An antibody against a SnoaL-like domain

The site on this SnoaL-like domain-containing protein from Actinomycetota mixes hydrophobic side chains with lysine, arginine and glutamate, spread over helices and a neighbouring strand. An antibody must cover the nonpolar surface while leaving the charges either paired or exposed to water.

Target sequence: MRTDNAVPARDARSADSRFSPTPFPLGELSEAFEVFEATVAQIAAEAHSDRAAGPAAWARFADLFTPDADYIEHALGTMHGREEIRPWIVKTMTRFPGDHMVAFPNLWTVFDAPTGRVIFEVDNPMCDPGDGSVITATNISIVTYAGDGLWQCEEDVYNPMEFGAAAMRWCDRARELGTLDDDAAQWASTFGRAFRG

Starting antibody Fv: VH: EVQLVESGGGLVQPGGSLRLSCAASGFSIFFYDIHWVRQAPGKGLEWVAYILSFQRLISYADSVKGRFTISADTSKNTAYLQMNSLRAEDTAVYYCARDSPELPGYFAYWGQGTLVTVSS VL: DIQMTQSPSSLSASVGDRVTITCRASQSIGNYLAWYQQKPGKAPKLLIYSASSLQSGVPSRFSGSRSGTDFTLTISSLQPEDFATYYCQQSVRYTLRATFGQGTKVEIK

A model of the two together, with the target as the first chain:
Amino acid sequence: MRTDNAVPARDARSADSRFSPTPFPLGELSEAFEVFEATVAQIAAEAHSDRAAGPAAWARFADLFTPDADYIEHALGTMHGREEIRPWIVKTMTRFPGDHMVAFPNLWTVFDAPTGRVIFEVDNPMCDPGDGSVITATNISIVTYAGDGLWQCEEDVYNPMEFGAAAMRWCDRARELGTLDDDAAQWASTFGRAFRG
Amino acid sequence: EVQLVESGGGLVQPGGSLRLSCAASGFSIFFYDIHWVRQAPGKGLEWVAYILSFQRLISYADSVKGRFTISADTSKNTAYLQMNSLRAEDTAVYYCARDSPELPGYFAYWGQGTLVTVSS
Amino acid sequence: DIQMTQSPSSLSASVGDRVTITCRASQSIGNYLAWYQQKPGKAPKLLIYSASSLQSGVPSRFSGSRSGTDFTLTISSLQPEDFATYYCQQSVRYTLRATFGQGTKVEIK
């Protein structure tokens, strides 16, 4: 592969320069990511222990990001700034299927210190529908560090059809078991049909 | 600074139509619940409808379902309430309201209101 | 639909009085209840959310509590600026409808 001019550097949003990753020491990046992981785990645990606390808990997720951070969500596009991330994450994670995802464990992690990035696969297991089964889907996330414990970008890479199909399987199983709640039933009848394909 | 400004109120005959606007500034309406809440003269508050654009969610009170249509134009950062087949009991001050990120379903921000009078 | 019943519909009080307003839900709504203050000719103002949490900028003399389906707004020492109408509002998972109580008018004695 030629290294001089054969493949131009990837444009981070055409002429948009807000996305300027920089190197960080591996130790600093790794420690910052451990805090990121622990914070998400704490938020998820709080939201699942008390549903009324879920909105306030998930609102703190946005505080992991710089004020002008980008969050790239493939089905929606890009949220520009912390104050677009905040309402989006709260409303997404406090409604079905988001409020039925009980944890977000990392399956594997890659540190890219030269660009200050962490790339990781995240599992999204759903709560027990009543028979001990675990219904899940995975995504790959890319987070870009800005220093001082804050992140300037997150991109979530996934197949939306796989997430929708997992949520529909959960609804179908819960229906069979007599545990299907009203919010999940409404989602299945309105949005969930698109994912049976 | 978050602001909501209603407009489009006025006098209309029964069976008529009117469109209300809620112009928003300081935030994008795409990510927030935008509600209409009305208050008849000397009466309490009555929730009318809401829209959450990014999730394509719309809901109406039974009293207006089939006659009122809520919509939003993100490019103008404006929500609308199209009111058709108006009745005398629709006479009210109409407020638009928004939630807060950590307080979904609670009305942290309100406009000044616009008066709709349905009278023959 | 969930109905919210407020009591009293009105009350008279003096500056410095402790004022208590009650709201009853027709079914369980958990902590999904807010309290609003409205002055004549003005839009409502959020005071309390999630039954007992104070909105930013609201004085600490306002408090909210819950017992089952009964919710209480308390003003510990009434001030001149607190003469207004107060509304409760239920919000059961914000994808559902909102419902207001009929209001409680607090008047100067």
């Amino acid at each position: 592969m030629r290294t001089d001019n054969a493949v131009p550097a990837r444009d981070a949003r055409s002429a948009d320069s807000r996305f300027s990753p920089t190197p960080f020491p591996l130790g600093e990046l790794s420690e910052a990511f451990e805090v990121f992981e622990a914070t998400v785990a704490q938020i998820a645990a709080e939201a699942h222990s008390d549903r009324a606390a879920g909105p306030a808990a998930w609102a703190r997720f946005a505080d992991l990001f710089t004020p002008d951070a980008d969050y790239i969500e493939h089905a929606l596009g890009t949220m520009h700034g912390r104050e677009e991330i905040r309402p989006w994450i709260v409303k997404t994670m406090t409604r079905f299927p988001g409020d039925h995802m009980v944890a977000f464990p990392n399956l594997w992690t890659v540190f890219d210190a030269p660009t200050g990035r962490v790339i990781f696969e995240v599992d999204n297991p759903m709560c027990d529908p009543g028979d001990g089964s675990v219904i899940t889907a995975t995504n790959i996330s890319i987070v870009t560090y800005a220093g001082d414990g804050l992140w300037q970008c997150e991109e979530d890479v996934y197949n939306p059809m796989e997430f929708g199909a997992a949520a529909m399987r959960w609804c179908d199983r819960a229906r069979e078991l007599g545990t299907l709640d009203d919010d999940a039933a409404q989602w299945a009848s309105t949005f969930g049909r698109a994912f049976r394909g | 600074e978050v602001q909501l400004v209603e407009s489009g109120g006025g006098l209309v005959q029964p069976g008529g139509s009117l469109r209300l606007s809620c112009a928003a500034s300081g935030f994008s309406i795409f990510f927030y619940d935008i509600h209409w809440v009305r208050q008849a003269p000397g009466k309490g508050l009555e929730w009318v409808a809401y829209i959450l654009s990014f999730q394509r969610l719309i809901s109406y009170a039974d009293s207006v379902k089939g006659r009122f249509t809520i919509s939003a134009d993100t490019s103008k950062n404006t929500a609308y309430l199209q009111m058709n087949s108006l009745r005398a009991e629709d006479t009210a001050v109409y407020y638009c309201a928004r939630d807060s990120p950590e307080l979904p379903g609670y009305f942290a921000y309100w406009g000044q209101g616009t008066l709709v009078t349905v009278s023959s | 639909d969930i109905q919210m019943t407020q009591s009293p519909s009105s009350l008279s009080a003096s500056v410095g009085d402790r004022v208590t307003i009650t709201c009853r839900a027709s079914q369980s709504i958990g902590n999904y209840l807010a309290w609003y203050q409205q002055k004549p000719g003005k839009a409502p103002k959020l005071l309390i959310y999630s039954a007992s949490s104070l909105q930013s900028g609201v004085p600490s003399r306002f408090s909210g509590s819950r017992s089952g389906t009964d919710f209480t707004l308390t003003i510990s020492s009434l001030q001149p600026e607190d003469f207004a109408t107060y509304y409760c509002q239920q919000s059961v998972r914000y994808t559902l409808r909102a419902t207001f109580g009929q209001g409680t008018k607090v008047e100067i004695k």

HC and LC mark the antibody's heavy and light chains, each numbered sequentially, and residues without a prefix belong to the target. All structures and effects described here are computed, and none has experimental confirmation.

Initially, HC Asp33 and HC Asp99 form salt bridges with Lys91, on the central helix of the site. HC Phe31 and HC Phe54 lie against Trp88 nearby, while CDR-L3 approaches Arg51 and the loop residue Arg95. Each mutant is built on, and compared with, the best design so far.

The HC D33N+F54P+R56V change sharply decreases the antibody's predicted affinity. The mutant cannot be placed reliably on the target, so its contacts are unknown. It gives up a charge paired with Lys91 and a CDR-H2 ring that touches Leu76, Trp88 and Lys91, and either loss could be costly.

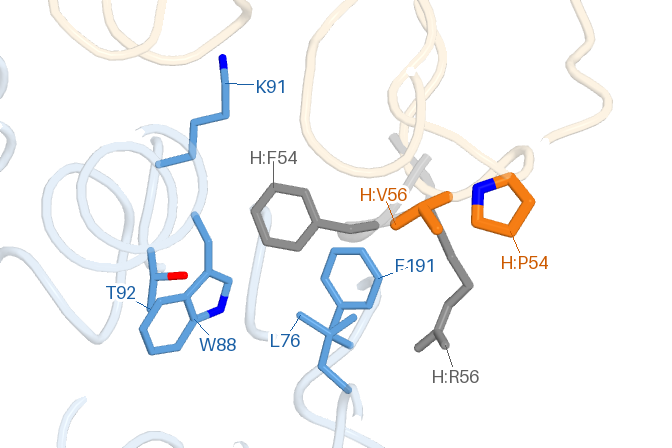
HC F54P+R56V is overlaid on the earlier pose near Leu76, Trp88, Lys91 and Phe191, with old side chains gray, new ones orange and target residues blue. Only one of the repeated predictions is pictured each time, with dashes for its possible hydrogen bonds; the text goes by what most predictions agree on, which may be fewer bonds.

For HC F30V with LC Y32H+R93G, predicted binding is much lower. No dependable pose emerges. Glycine removes a positive charge near Arg51, but may also loosen CDR-L3, while valine offers less surface than the ring resting on Leu76. LC Tyr32 only grazes Ala52 beforehand.

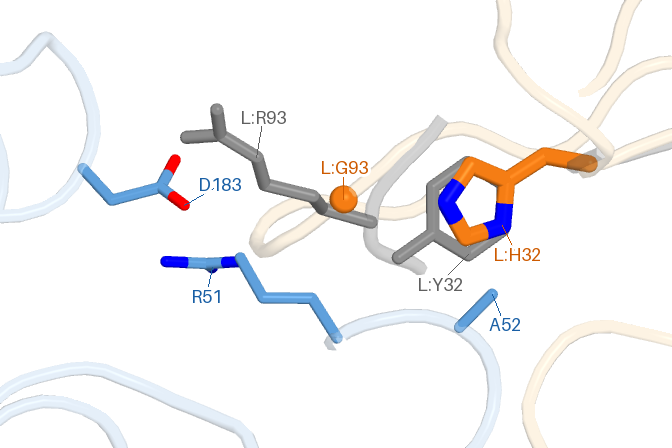
LC R93G+Y32H is overlaid on the earlier pose near Arg51, Ala52 and Asp183.

The modelled interface after HC F31L+Q55M is plausibly far less stable. The original HC Phe31 sits against Met79, Glu84, Pro87 and Trp88, and HC Gln55 hydrogen-bonds to Arg95, which methionine cannot do well. With the mutant's position uncertain, the cause remains open.

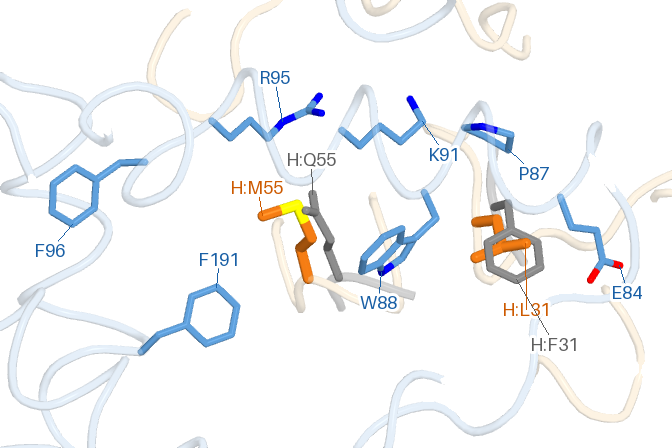
HC F31L+Q55M is shown with Glu84, Pro87, Trp88, Lys91 and Arg95.

Combining HC P104V with LC R93Y greatly decreases predicted affinity. The tyrosine lies along Thr94 and Arg95 and hydrogen-bonds to the Thr94 backbone, which looks favorable. Valine, however, keeps only Pro55 of the proline's partners, losing Val90. The proline may help shape CDR-H3, though its role is not isolated.

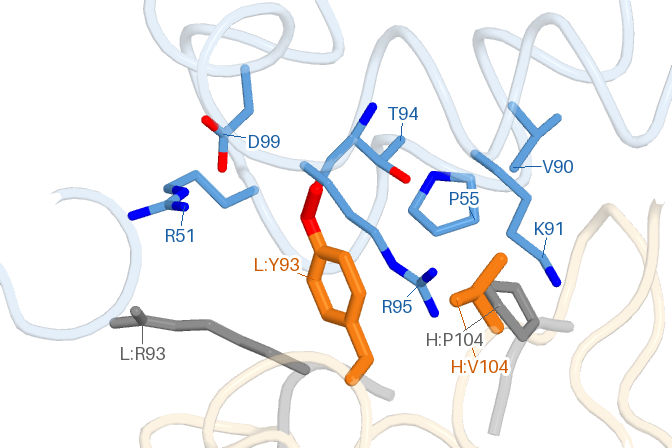
LC R93Y and HC P104V are shown with Arg51, Pro55, Val90, Thr94 and Arg95.

For HC P101N with LC R93Y, computed binding is much lower. The pose is unresolved. HC Pro101 normally meets Arg86 and Pro87, and a flexible, polar asparagine may be a poor substitute for its compact ring.

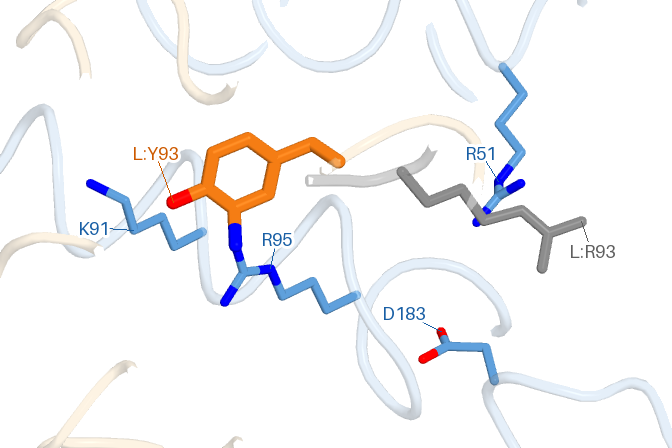
LC R93Y is shown with Arg51, Lys91, Arg95 and Asp183.

After HC F54Y+E102S with LC Y94S, the interface is predicted to be far less stable. The serines shorten side chains that touch Ala59 and Arg95, respectively, and tyrosine brings a hydroxyl toward the patch around Trp88. No trustworthy structure is available to distinguish these effects.

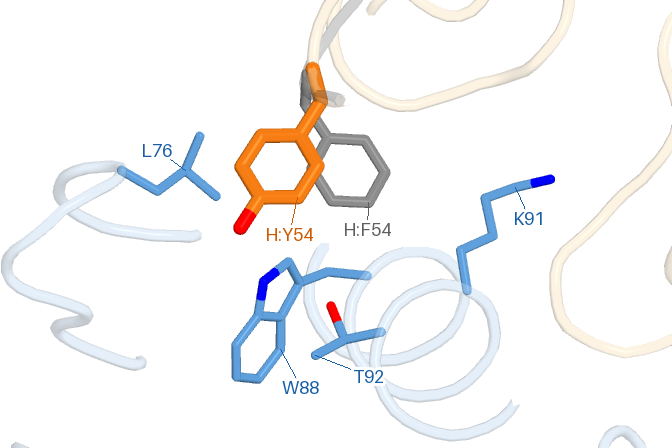
HC F54Y is overlaid on the earlier pose beside Leu76, Trp88, Lys91 and Thr92.

The HC F30R+F31L+R56G change increases predicted affinity, and this mutant becomes the best design so far. HC Arg30 exchanges nonpolar contact with Leu76 for hydrogen bonds to the backbone of Leu76 and Thr78, plausibly because a strand offers carbonyls to a long donor. HC Leu31 retains all the phenylalanine's partners, so an aromatic ring appears unnecessary there. HC Gly56, like the arginine before it, only brushes Phe191. The gain belongs to the set as a whole.

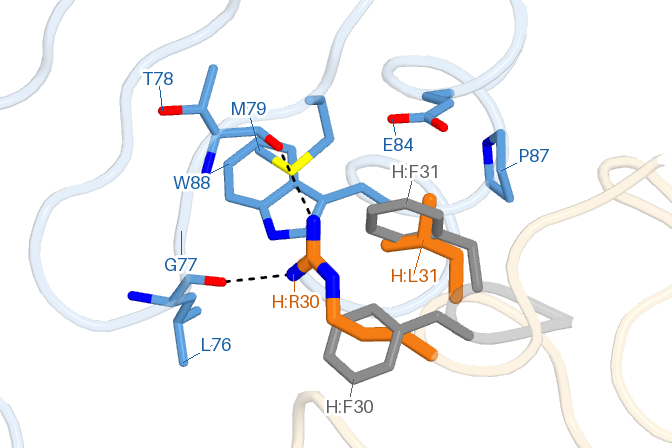
HC F31L+F30R is shown with Leu76, Thr78, Met79, Glu84, Pro87 and Trp88.

For HC Y32S+F54Y+G56P, predicted binding is much lower. The complex is too uncertain to interpret. Serine removes the ring lying against Pro87, and proline constrains the CDR-H2 backbone close to the newly added hydroxyl.

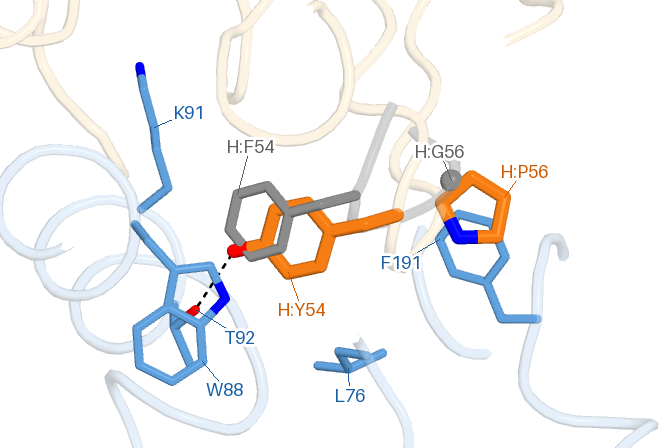
HC F54Y+G56P is shown with Leu76, Trp88, Lys91, Thr92 and Phe191.

The computed interface after HC R30F with LC A98P is plausibly far less stable. No reliable placement is found. Restoring phenylalanine forfeits the side-chain hydrogen bonds to the strand. LC Ala98 has no persistent target contact, but proline there could distort CDR-L3.

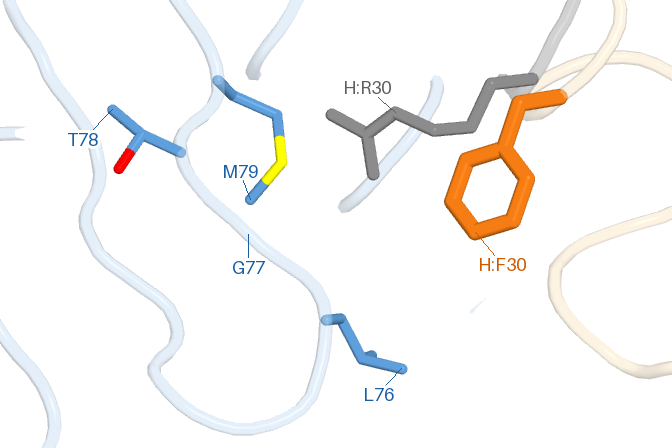
HC R30F is shown beside Leu76, Gly77, Thr78 and Met79.

Introducing HC L31I+G56S strongly decreases predicted affinity. Isoleucine branches nearer the backbone than leucine and may fit less well among Met79, Glu84, Pro87 and Trp88, while serine reduces the backbone freedom of CDR-H2. The uncertain pose confirms neither idea.

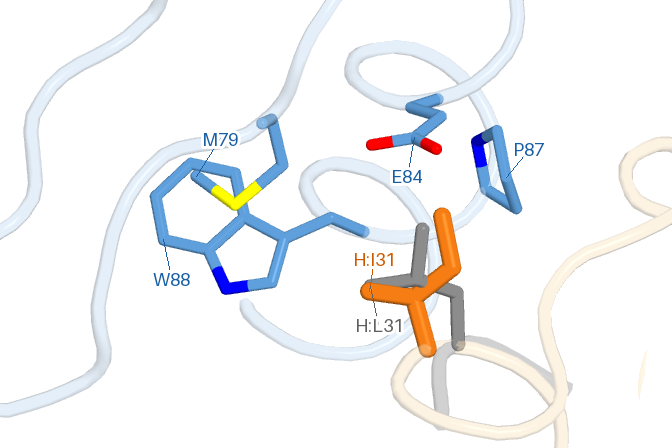
HC L31I is shown with Met79, Glu84, Pro87 and Trp88.

For HC Q55M with LC R93Y, predicted binding is higher, and both mutations are carried forward. In the parent, HC Gln55 hydrogen-bonds to the Lys91 backbone, and LC Arg93 hydrogen-bonds to Thr94 while sitting close to the like charge of Arg95. Methionine now lies against Lys91, whose side chain is largely hydrocarbon. Tyrosine contacts Pro55, Thr94 and Arg95 and bonds to the Thr94 backbone, presumably without the repulsion. Elsewhere, HC Phe54 reaches Thr92 and LC Tyr94 reaches Asp183, while HC Glu102 leaves Ala59. Both mutations appeared in earlier losing mutants, so their value seems to depend on the rest of the design.

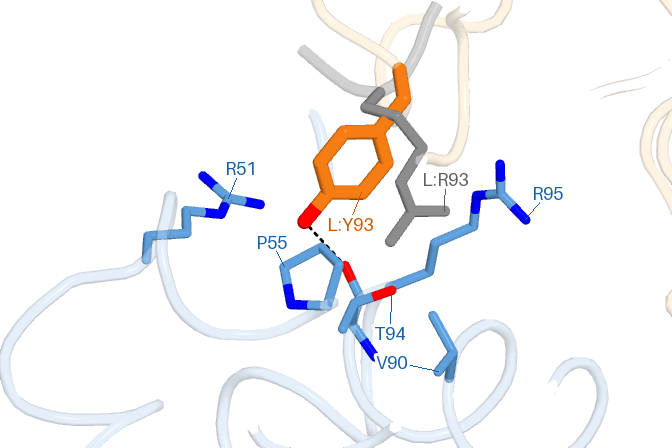
LC R93Y is shown with Arg51, Pro55, Val90, Thr94 and Arg95.

The modelled interface after HC F54Y+G56M is plausibly less stable, so the pair is dropped. Tyrosine keeps Leu76, Trp88 and Lys91 and adds hydrogen bonds to Thr92 and the Trp88 backbone. The new methionine settles against Phe191, and HC Glu102 regains Ala59, but HC Met55 loses Lys91. The added bonds may not repay the cost of taking a hydroxyl out of water, or the larger residues may disturb the loop.

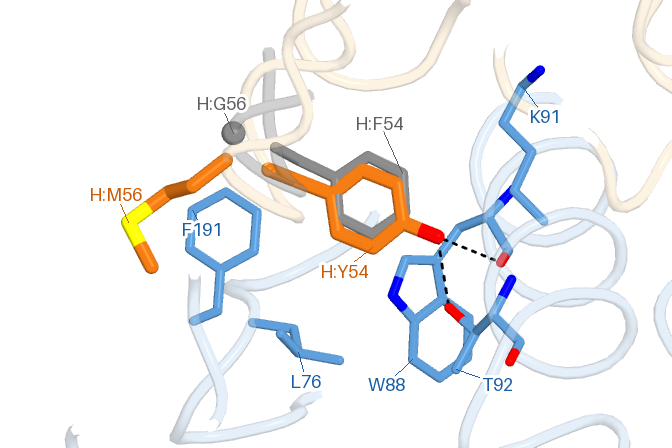
HC F54Y+G56M is shown with Leu76, Trp88, Lys91, Thr92 and Phe191.

The HC L31G+P101Y change with LC Y94K greatly decreases predicted affinity. Glycine abandons the leucine's patch and only skims Pro87 and Lys91. HC Tyr101 adds Ala59 and Val90 to the proline's partners, but HC Pro104 loses Val90 and HC Phe54 loses Thr92. Where LC Tyr94 touched Arg51 and Asp183, lysine pairs with the aspartate at the price of approaching the arginine's charge. The emptied hydrophobic patch is a likely contributor.

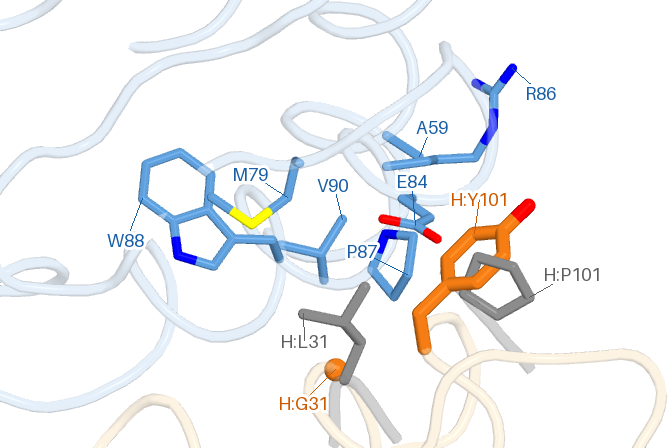
HC P101Y+L31G is shown with Ala59, Met79, Arg86, Pro87, Trp88 and Val90.

For HC L31V with LC Y93R, computed binding is much lower. Valine reaches only Pro87, and arginine gives up the tyrosine's contacts for a faint approach to Thr94 and Asp183. HC Phe54, HC Met55 and LC Tyr94 also lose partners. New contacts with Glu84, Ala59 and Gln186 apparently do not compensate.

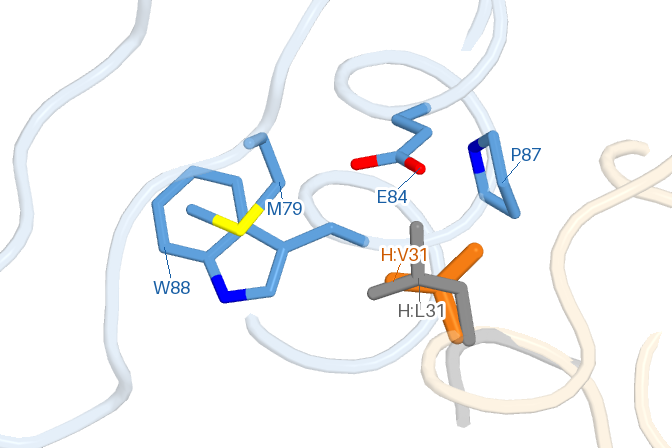
HC L31V is shown with Met79, Glu84, Pro87 and Trp88.

After HC R30H+Y32Q, the interface is predicted to be far less stable. The mutant has no well-defined pose. Histidine may be too short to reproduce the arginine's bonds to the strand, and glutamine lacks a flat face to lay against Pro87.

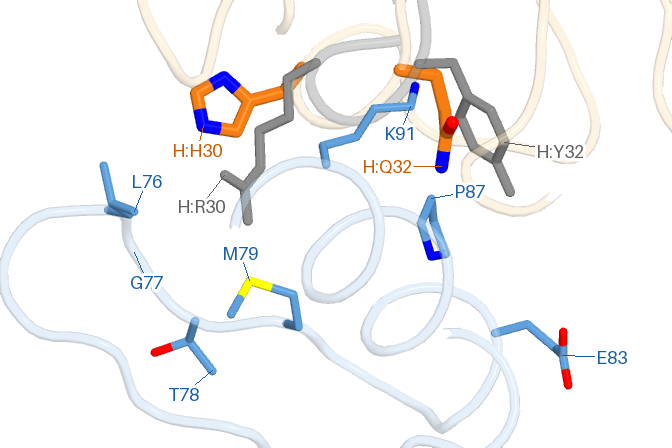
HC R30H+Y32Q is overlaid on the earlier pose near Leu76, Thr78 and Pro87.

Pairing HC S28N with LC A98Y increases predicted affinity, and the mutant becomes the best design so far. Asparagine, like serine, only grazes Glu84, and neither residue at LC position 98 holds a lasting target contact. HC Pro104 even loses Val90, and LC Tyr94 loses Asp183. The contacts do not explain this gain.

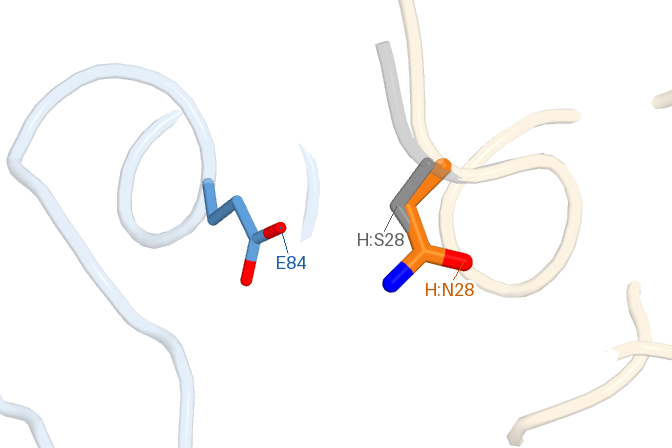
HC S28N is shown beside Glu84.

For HC P101Y with LC Y93F+L96A, predicted binding is much lower. HC Tyr101 again extends to Ala59 and Val90, and LC Tyr94 regains Asp183. However, phenylalanine keeps Pro55 and Thr94 but loses Arg95, and alanine withdraws almost entirely from Gln186. The thinner CDR-L3 contact or the loss of the proline's rigidity could be responsible.

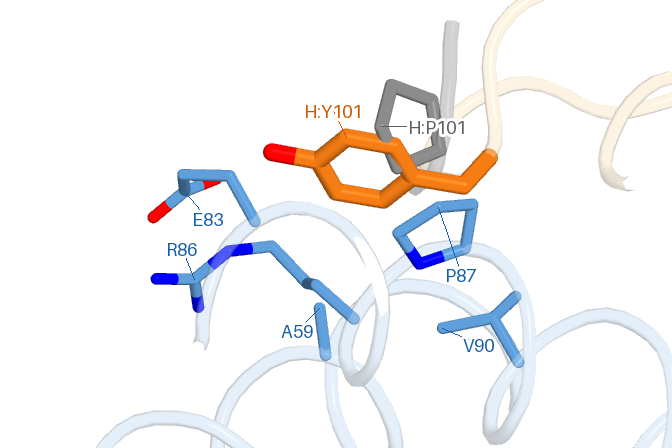
HC P101Y is shown with Ala59, Glu83, Arg86, Pro87 and Val90.

The best design overall carries HC S28N+F30R+F31L+Q55M+R56G and LC R93Y+A98Y. It is predicted to bind far better than the starting antibody, and its interface is modelled with confidence.

Final antibody Fv: VH: EVQLVESGGGLVQPGGSLRLSCAASGFNIRLYDIHWVRQAPGKGLEWVAYILSFMGLISYADSVKGRFTISADTSKNTAYLQMNSLRAEDTAVYYCARDSPELPGYFAYWGQGTLVTVSS VL: DIQMTQSPSSLSASVGDRVTITCRASQSIGNYLAWYQQKPGKAPKLLIYSASSLQSGVPSRFSGSRSGTDFTLTISSLQPEDFATYYCQQSVYYTLRYTFGQGTKVEIK

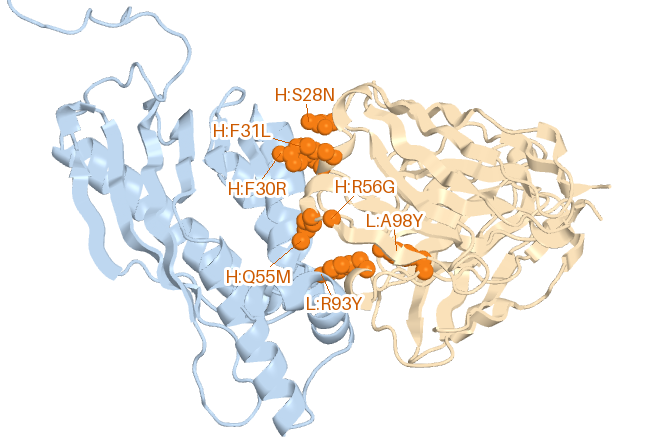
The final complex is shown with the target pale blue, the antibody pale orange and the side chains that differ from the start as orange spheres.

The predictions favor a binder that surrounds Lys91 with both charge and hydrocarbon. HC Asp33 and HC Asp99 pair with its charge, the former also reaching Arg95, while HC Leu52, HC Phe54 and HC Met55 supply nonpolar contact. The patch formed by Met79, Glu84, Pro87 and Trp88 suits leucine at HC position 31, and the Leu76 backbone suits a long donor such as HC Arg30. HC Tyr32, HC Pro101 and HC Pro104 cover the target's prolines. Against Pro55, Thr94 and Arg95, the preferred residue is a neutral tyrosine at LC position 93, with HC Leu57 on Phe191 and LC Leu96 on Gln186 completing the rim.

They disfavor tiny or beta-branched residues at HC position 31, tyrosine or proline at HC position 54, replacement of the CDR-H3 prolines, and added positive charge beside Arg51 or Arg95. Every mutation was tested in combination, so these preferences are inferences, and extra contacts alone do not ensure stronger predicted binding.